# Side-chain changes in a minibinder against a DUF1320 protein

The target is a DUF1320 domain-containing protein from Lentisphaerota, and the sequence used may represent just one domain of it.

Target sequence: MGNYLDYGTLEQRMTAVRLQALCNVEGAELTGLAAAVIERAEALVDSFAAVRYQVPMTRNELLEEWTLRIAEYELYKRGPGGAVPEKIRESYRECLDRLADLSAGKLQFSTAVSQPASARGQSLDVPGGESFFDSKSMNGY

Starting binder, 71 residues: MTEEEKENKREARYYLLLALGYFFPEDAEEIIELIEEGKSDEEVVEEVSDKMVDEDDIELLKKLIKAILSL

Predicted starting complex, target first:
Amino acid sequence: MGNYLDYGTLEQRMTAVRLQALCNVEGAELTGLAAAVIERAEALVDSFAAVRYQVPMTRNELLEEWTLRIAEYELYKRGPGGAVPEKIRESYRECLDRLADLSAGKLQFSTAVSQPASARGQSLDVPGGESFFDSKSMNGY
Amino acid sequence: MTEEEKENKREARYYLLLALGYFFPEDAEEIIELIEEGKSDEEVVEEVSDKMVDEDDIELLKKLIKAILSL
Repeated sequence: MGNYLDYGTLEQRMTAVRLQALCNVEGAELTGLAAAVIERAEALVDSFAAVRYQVPMTRNELLEEWTLRIAEYELYKRGPGGAVPEKIRESYRECLDRLADLSAGKLQFSTAVSQPASARGQSLDVPGGESFFDSKSMNGY
Repeated sequence: MTEEEKENKREARYYLLLALGYFFPEDAEEIIELIEEGKSDEEVVEEVSDKMVDEDDIELLKKLIKAILSL
């Protein structure tokens, strides 16, 4: 579904019960609303990354976690009463700080961020395969 | 500045403006106008934040505008 975050991963982090309570809908409508929240969260990540990187970037656990934190925050904020738990708010604020660091060049991804085992200075380990095709097919799992 | 660098900055600006539309849909047009007038990030935030009660939204806006102006 998303470039950095799948619905199943969001559901696992928050649980189905919590998602239903925050969204106040079920079934296909819940999935559609969650997909829209994921899309917004990924757009935010990409907006900061695009200052210094081609987007979407090769998926990794850090991009997934940033997208998770933003999506979780947005789900609480839209929920009944708009109350966001302090830990979720702090997690979101930390994420925004890291995204700002990414855009400013204070935080950097290596070009080989597509796989943790091959990330160490390996931007050309798949020069012809670093393209659109290899990133998407590998990160499908 | 090379042609590739110009293209990259145009793409970055596109994504940042898109994020403004997603997160600040009612204010995005005003924010863009203020940026085009040459206002600083602090000036833009000050003029728009009177309508915002959420400190987290203000913080996000500051970071987005700062990123746009860095291009």

The site was a largely helical surface with adjoining loops. On the target, L44, F48 and L96 formed a hydrophobic patch, flanked by charged residues including R40, K77, R89, R93 and D97. The binder lay against it with its first and fourth helices. Every structure and binding verdict here came from computation, not experiment.

## Candidate 1: F23M/E59Y

The binder bearing F23M/E59Y was predicted to stick less well than the starting design. Its F23 had rested against target R40 and L44, whereas methionine only grazed them. At binder position 59, tyrosine removed a like-charge approach to target D97, hydrogen-bonded to it instead, and lay against R93 and L96. Losing the phenylalanine ring may have outweighed that apparent gain.

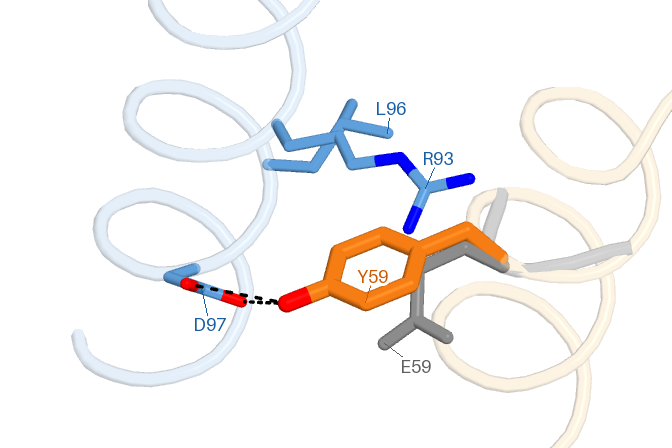
E59Y beside target R93, L96 and D97, with the old side chain gray, the new one orange and target residues blue. The close-ups each come from a single predicted structure, whose polar contacts are dashed; only those that persist from model to model count as bonds in the text.

## Candidate 2: E55Y/S70D

Benchmarked against the starting design, E55Y/S70D ranked lower for predicted binding. Binder E55 had only brushed target R93, and tyrosine packed against it, while S70D gave up a marginal contact with target V51. Removing an acid near an arginine could have been costly, but these peripheral contacts offered no firm explanation.

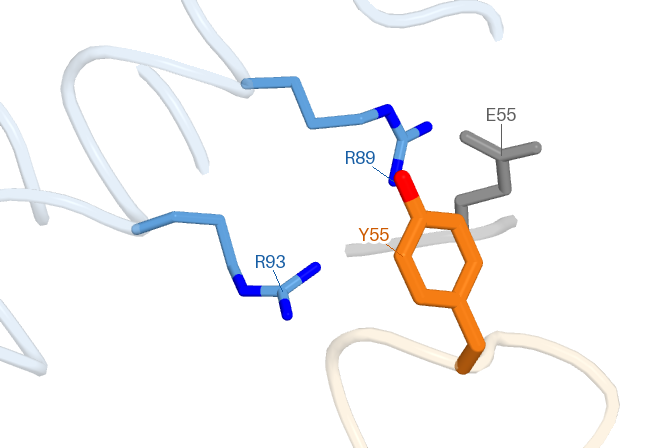
E55Y with target R89 and R93.

## Candidate 3: A12W/D56I

Modelled with the target, A12W/D56I appeared a much weaker binder. Binder A12 had fitted against target A50; tryptophan found no stable contact. Isoleucine at binder position 56 traded salt bridges with target R89 and R93 and a hydrogen bond to Y73 for packing on Y73, Y92 and R93. The binder shifted, and its D54 switched from target K77 to R89. The bulky tryptophan may not have fitted, though its effect was not isolated.

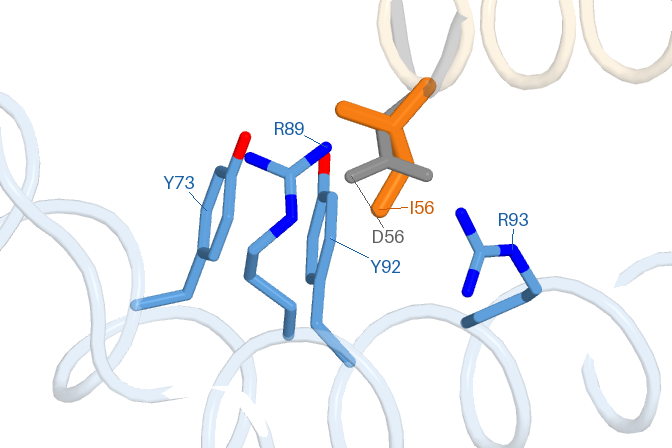
D56I among target Y73, R89, Y92 and R93.

## Candidate 4: D27L

The expected effect of D27L on affinity was beneficial, and this candidate became the current lead. Position 27, in the binder's second helix, made no persistent target contact as either aspartate or leucine. The gain belonged to this one change, but the contacts did not explain it.

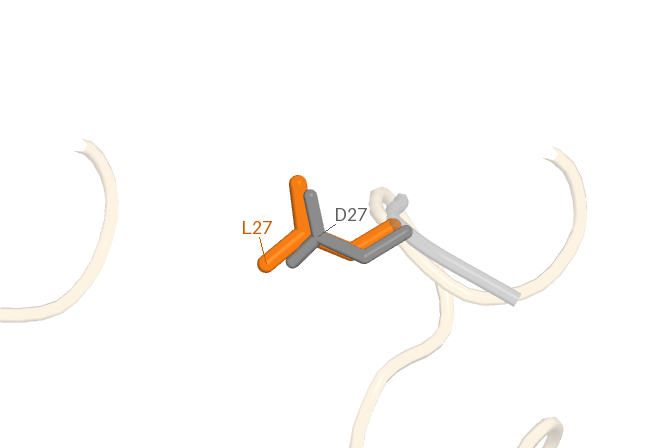
D27L, with no target residue near enough to be drawn.

## Candidate 5: L16T/K63V

L16T/K63V left the predicted hold on the target far looser than the current lead's, and the binder could not be placed reliably. Binder L16 had packed on target S47. Binder K63 had lain along target F48, L96 and A100 and formed a salt bridge with D97. Lysine offers a long hydrocarbon stem ending in a charge, and valine probably could not replace either feature.

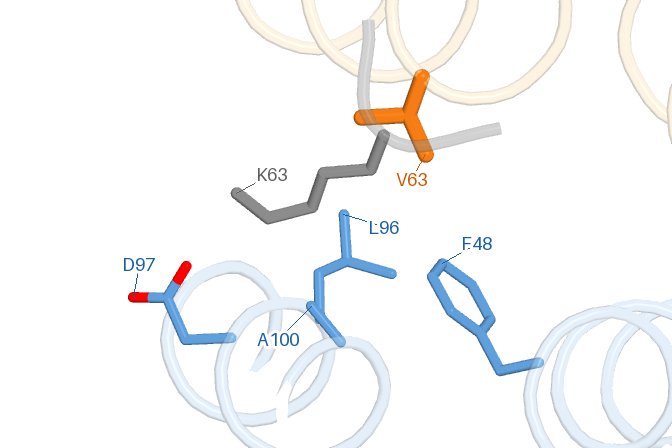
K63V with target F48, L96, D97 and A100.

## Candidate 6: A19K/L60A

With A19K/L60A, the binder was predicted to stick far less well than the current lead. No trustworthy binding mode emerged. Binder A19 had sat just within reach of target A43, L44 and S47, perhaps leaving little room for lysine. Binder L60 had covered target L44 and L96, so shortening it may have left a hydrophobic gap.

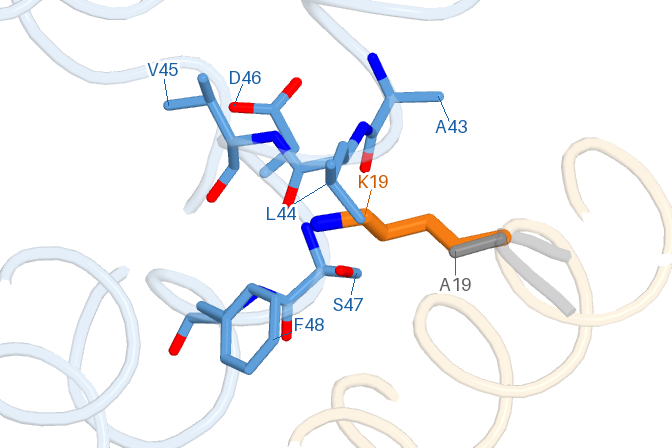
A19K, overlaid on the earlier pose, near target A43, L44, S47 and F48.

## Candidate 7: L16D/Y22L

Against the current lead, L16D/Y22L ranked far lower for predicted binding, and its position on the target was uncertain. Aspartate introduced a charge where binder L16 had packed on target S47. Binder Y22 had rested on target R40 and A43 and hydrogen-bonded to E39, which a leucine side chain cannot do. The cost of burying an acid was a plausible cause, but the changes were not separated.

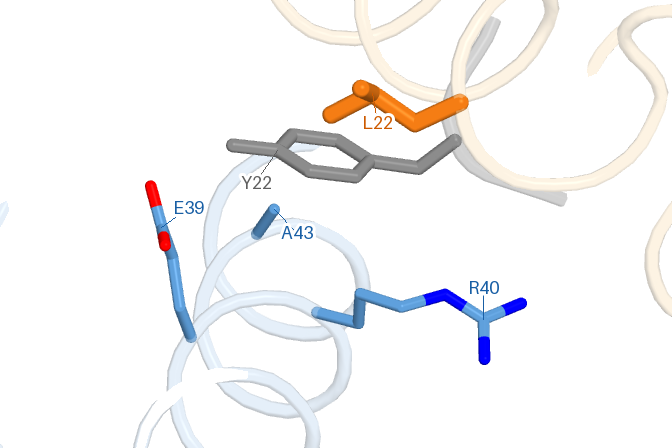
Y22L, overlaid on the earlier pose, beside target E39, R40 and A43.

## Candidate 8: D56L/D57L

In the model, D56L/D57L looked a much weaker binder than the current lead and had no dependable placement. Binder D56 had paired with target R89 and R93, and binder D57 with target K77. Removing both acids together presumably left this basic patch poorly matched, although it did not show whether each was needed.

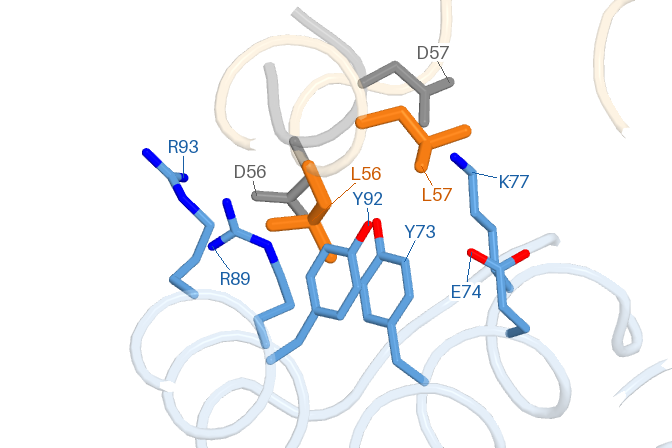
D56L/D57L, overlaid on the earlier pose, facing target Y73, K77, R89 and R93.

## Candidate 9: L64E/A67T

The computed effect of L64E/A67T on affinity was strongly detrimental. Binder L64 and A67 had both packed on target F48. Glutamate still reached the ring and added a hydrogen bond to target S47, but threonine made only glancing contacts, and binder K63 lost touch with target A100. A hydrogen bond was probably poor compensation for placing polar groups against an aromatic surface.

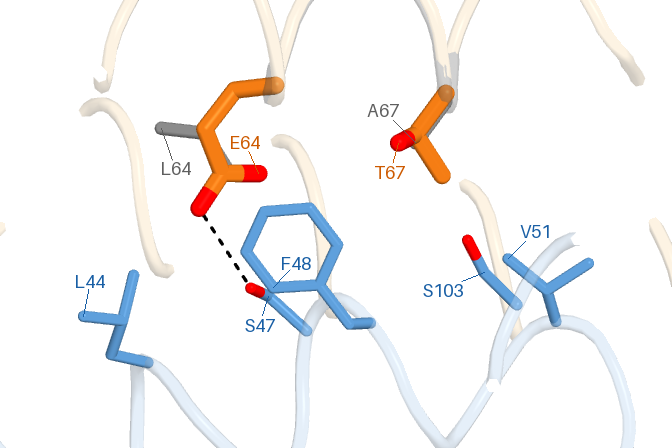
L64E/A67T around target S47, F48, V51 and S103.

## Candidate 10: L60M/K63M

L60M/K63M greatly loosened the modelled grip relative to the current lead. Binder M60 kept the leucine's contacts with target L44 and L96. Binder M63 still lay on target F48 and L96 but lost A100 and the salt bridge to D97, and the binder moved. This suggested that a long nonpolar chain could not stand in for lysine, though the altered shape at position 60 may also have mattered.

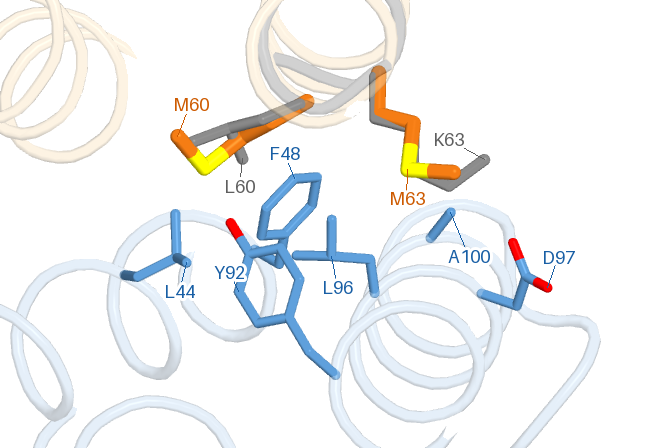
L60M/K63M with target L44, F48, L96, D97 and A100.

## Candidate 11: A12P/L60E

The A12P/L60E binder was expected to stick much more poorly than the current lead, and no convincing complex formed in the prediction. Proline, which lacks a backbone NH, could have disturbed the binder's first helix where it met target A50. Glutamate put a charge where binder L60 had contacted hydrophobic target L44 and L96. Either could have accounted for the loss.

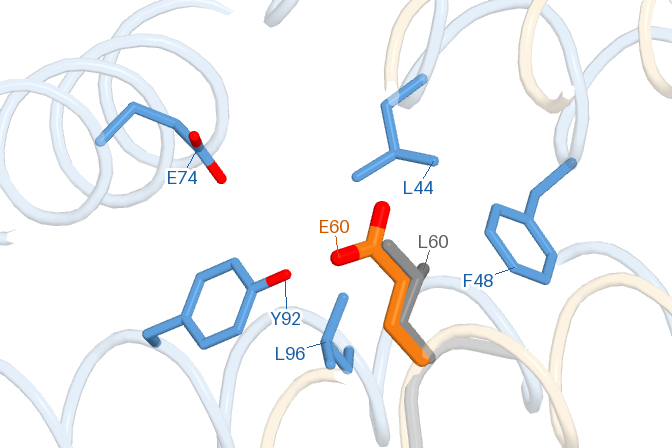
L60E, overlaid on the earlier pose, near target L44, F48 and L96.

## Candidate 12: K63E/L64I

Compared with the current lead, K63E/L64I ranked far lower in computed binding. Binder I64 still packed on target F48, as leucine had. Binder E63 also touched F48 but lost target L96, D97 and A100. Reversing the charge opposite an aspartate was the likelier culprit, consistent with the earlier candidates lacking this lysine.

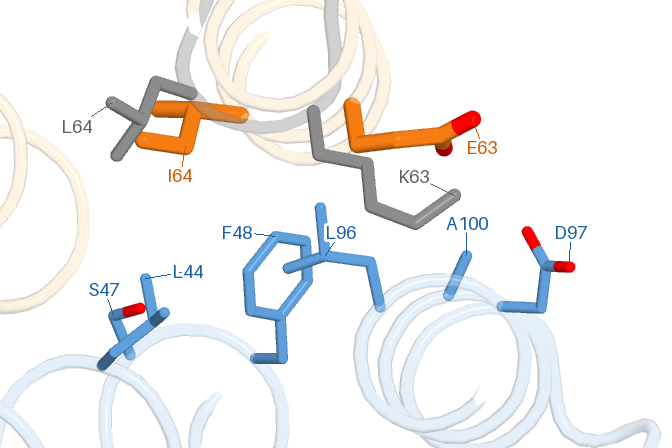
K63E/L64I with target F48, L96, D97 and A100.

## Candidate 13: S70V/L71I

As modelled, S70V/L71I seemed a far weaker binder than the current lead. At the binder's C terminus, L71 had packed on target V51 and S70 had skimmed it; neither replacement maintained contact. Valine and isoleucine branch close to the backbone, which may have suited this helix end poorly.

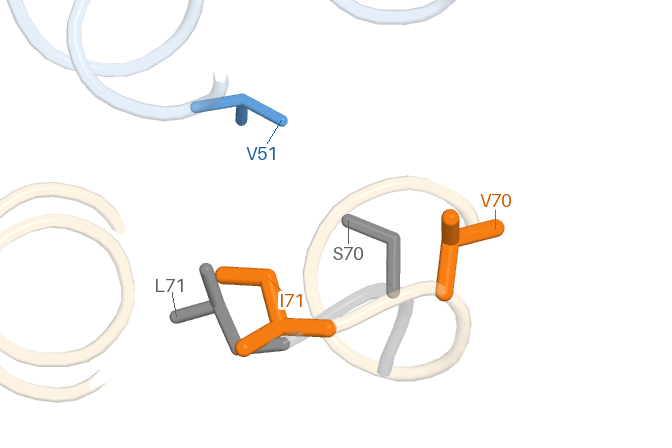
S70V/L71I near target V51.

## Candidate 14: L16S/D57L

The predicted effect of L16S/D57L on affinity was severely detrimental, with the binder's placement left unresolved. Serine removed most of the binder side chain that had packed on target S47, and leucine could not reproduce binder D57's salt bridge to target K77. Both positions had figured in earlier large losses, but always alongside another change.

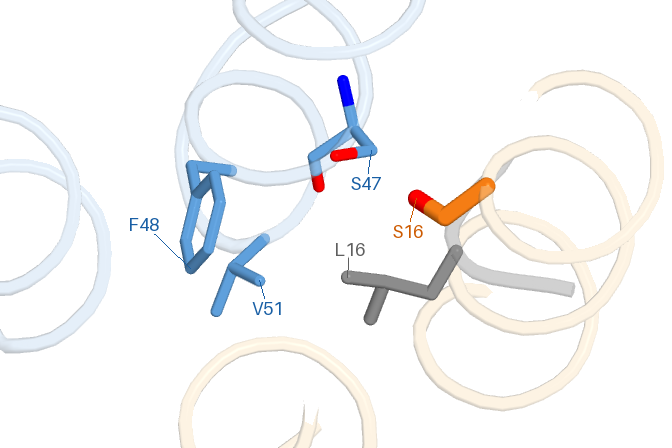
L16S, overlaid on the earlier pose, beside target S47, F48 and V51.

## Candidate 15: Y22I/E26K

Y22I/E26K tightened the predicted hold, and this candidate became the current lead, retaining D27L. Binder I22 kept the packing and backbone hydrogen bond with target R40 while giving up E39 and A43, so the tyrosine's hydroxyl was apparently dispensable. Binder E26 had lacked a lasting contact, but lysine packed on the target's terminal Y141, despite approaching the like-charged K136. That new contact may have helped, though neither change was tried alone.

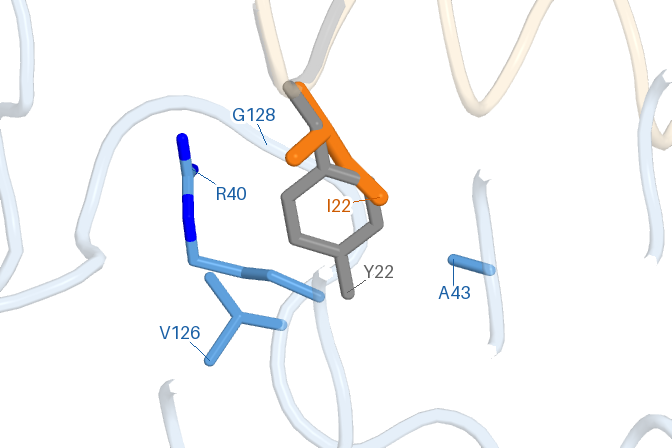
Y22I with target R40, A43, V126 and G128.

## Candidate 16: L71Y

Carrying L71Y, the binder was predicted to stick far less well than the current lead. Tyrosine kept the leucine's packing on target V51 and added hydrogen bonds to target R52 and the S103 backbone. However, the binder shifted, and its A12 came away from target A50. Accommodating the ring seemingly cost more elsewhere than it gained locally.

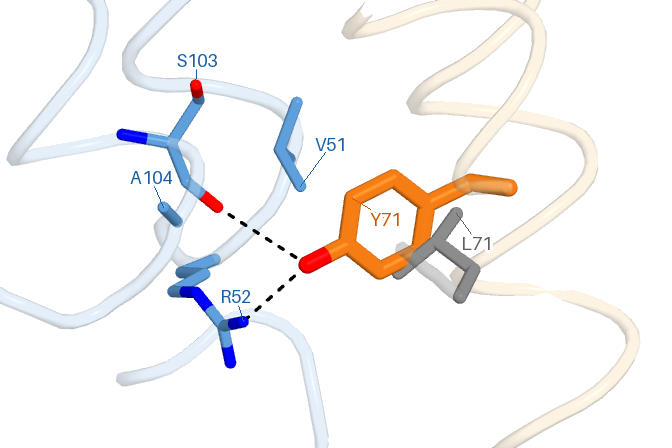
L71Y among target V51, R52, S103 and A104.

## Candidate 17: L16M

Measured against the current lead in the computation, L16M ranked lower for binding. Methionine packed on target S47 just as binder L16 had, so the contacts did not explain the drop. Together with the threonine, aspartate and serine candidates, it suggested a preference for leucine's branched, nonpolar shape.

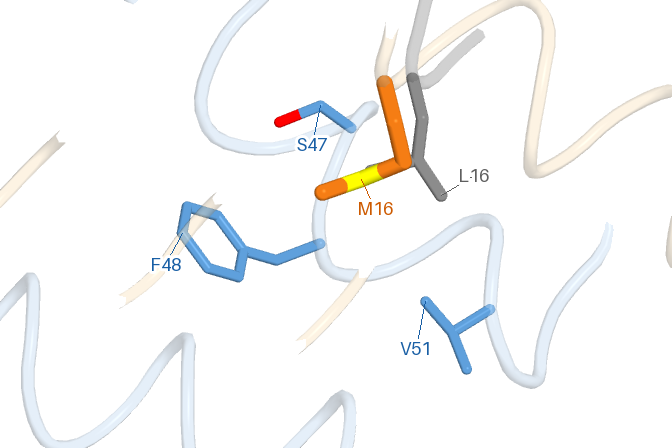
L16M beside target S47, F48 and V51.

## Candidate 18: G21R/D56L

Modelled in the complex, G21R/D56L appeared a stronger binder and became the current lead. Binder position 21 made no sustained target contact before or after, though replacing glycine may have steadied the helix. Binder L56 exchanged the aspartate's polar bonds for packing on target Y73, Y92 and the side chains of R89 and R93. Meanwhile, binder D54 gained a salt bridge to target R89, and the backbone of binder V53 hydrogen-bonded to target Y141.

Neither change could be credited alone. Still, D56L had accompanied a large loss in candidate 8, where binder D57 was also replaced, so leucine may suit position 56 provided the neighbouring acids remain.

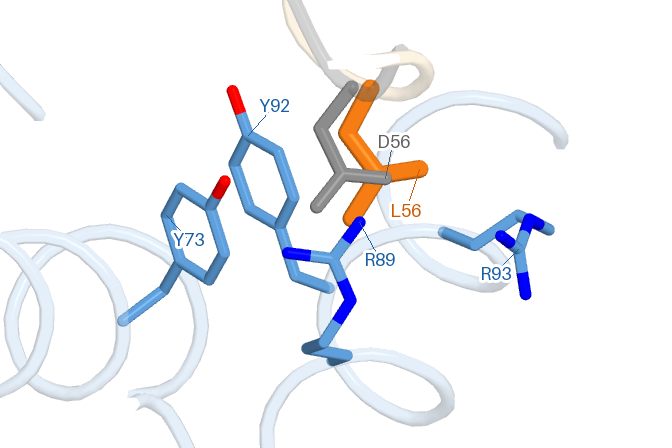
D56L among target Y73, R89, Y92 and R93.

## Candidate 19: P25E/A67L

For P25E/A67L, the expected effect on affinity was heavily detrimental. Binder P25 had packed on target N139, a contact that glutamate lost. Binder L67 kept target F48 and reached S103, but the binder was displaced: despite new contacts elsewhere, its I22 lost a hydrogen bond to target R40, F23 left R40, and Y15 left target S47. Leucine may have been too large for position 67, or the loop may have needed proline's rigidity.

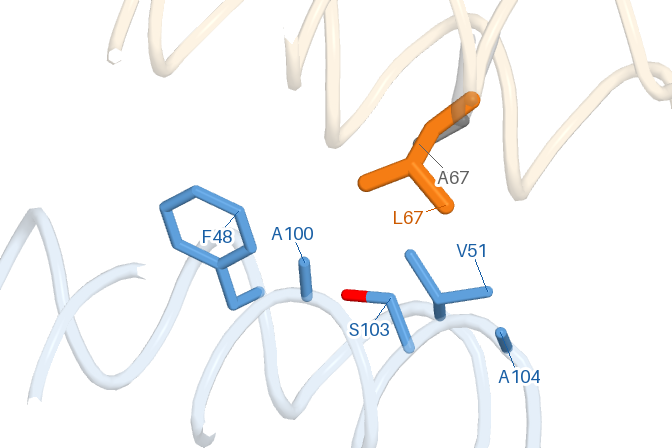
A67L with target F48, V51, A100 and S103.

## The final design

Candidate 18 was the best overall. It carried G21R/Y22I/E26K/D27L/D56L and was predicted to bind far better than the starting design, with a confidently modelled interface.

Final sequence: MTEEEKENKREARYYLLLALRIFFPKLAEEIIELIEEGKSDEEVVEEVSDKMVDELDIELLKKLIKAILSL

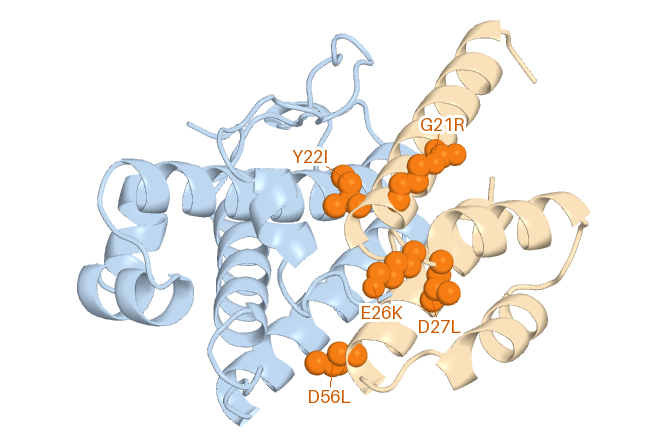
The whole final complex, with the target pale blue, the binder pale orange and the side chains that differ from the start as orange spheres.

## What this target wants from a binder

The predictions favored a closely fitted nonpolar core: binder L60 against target L44, F48 and L96, with binder L64 and a small A67 on F48. Binder K63 bordered this core, supplying both packing and a charge for target D97. Along the binder's first helix, the preferred design kept a small A12, Y15 and L16 against target A50 and S47, and had I22 and F23 against target R40.

At the target's basic patch, the models favored acids at binder positions 54 and 57, pairing with target K77 and, for position 54, R89. Alongside them, binder L56 filled the space by target Y73 and Y92. In the final model, target Y141 was surrounded by binder F24, K26, L27, M52 and D57, with backbone hydrogen bonds to binder K26 and L27, offering a possible late explanation for D27L.

The predictions disfavored charged or polar groups in the core, loss of the lysine at binder position 63, bulk at positions 12, 19 and 67, and replacement of L16 or L71. Most of these lessons came from paired changes and remain inferences. Extra local contacts were no guarantee of stronger predicted binding, particularly when they came with a shift that cost the binder contacts along its first helix.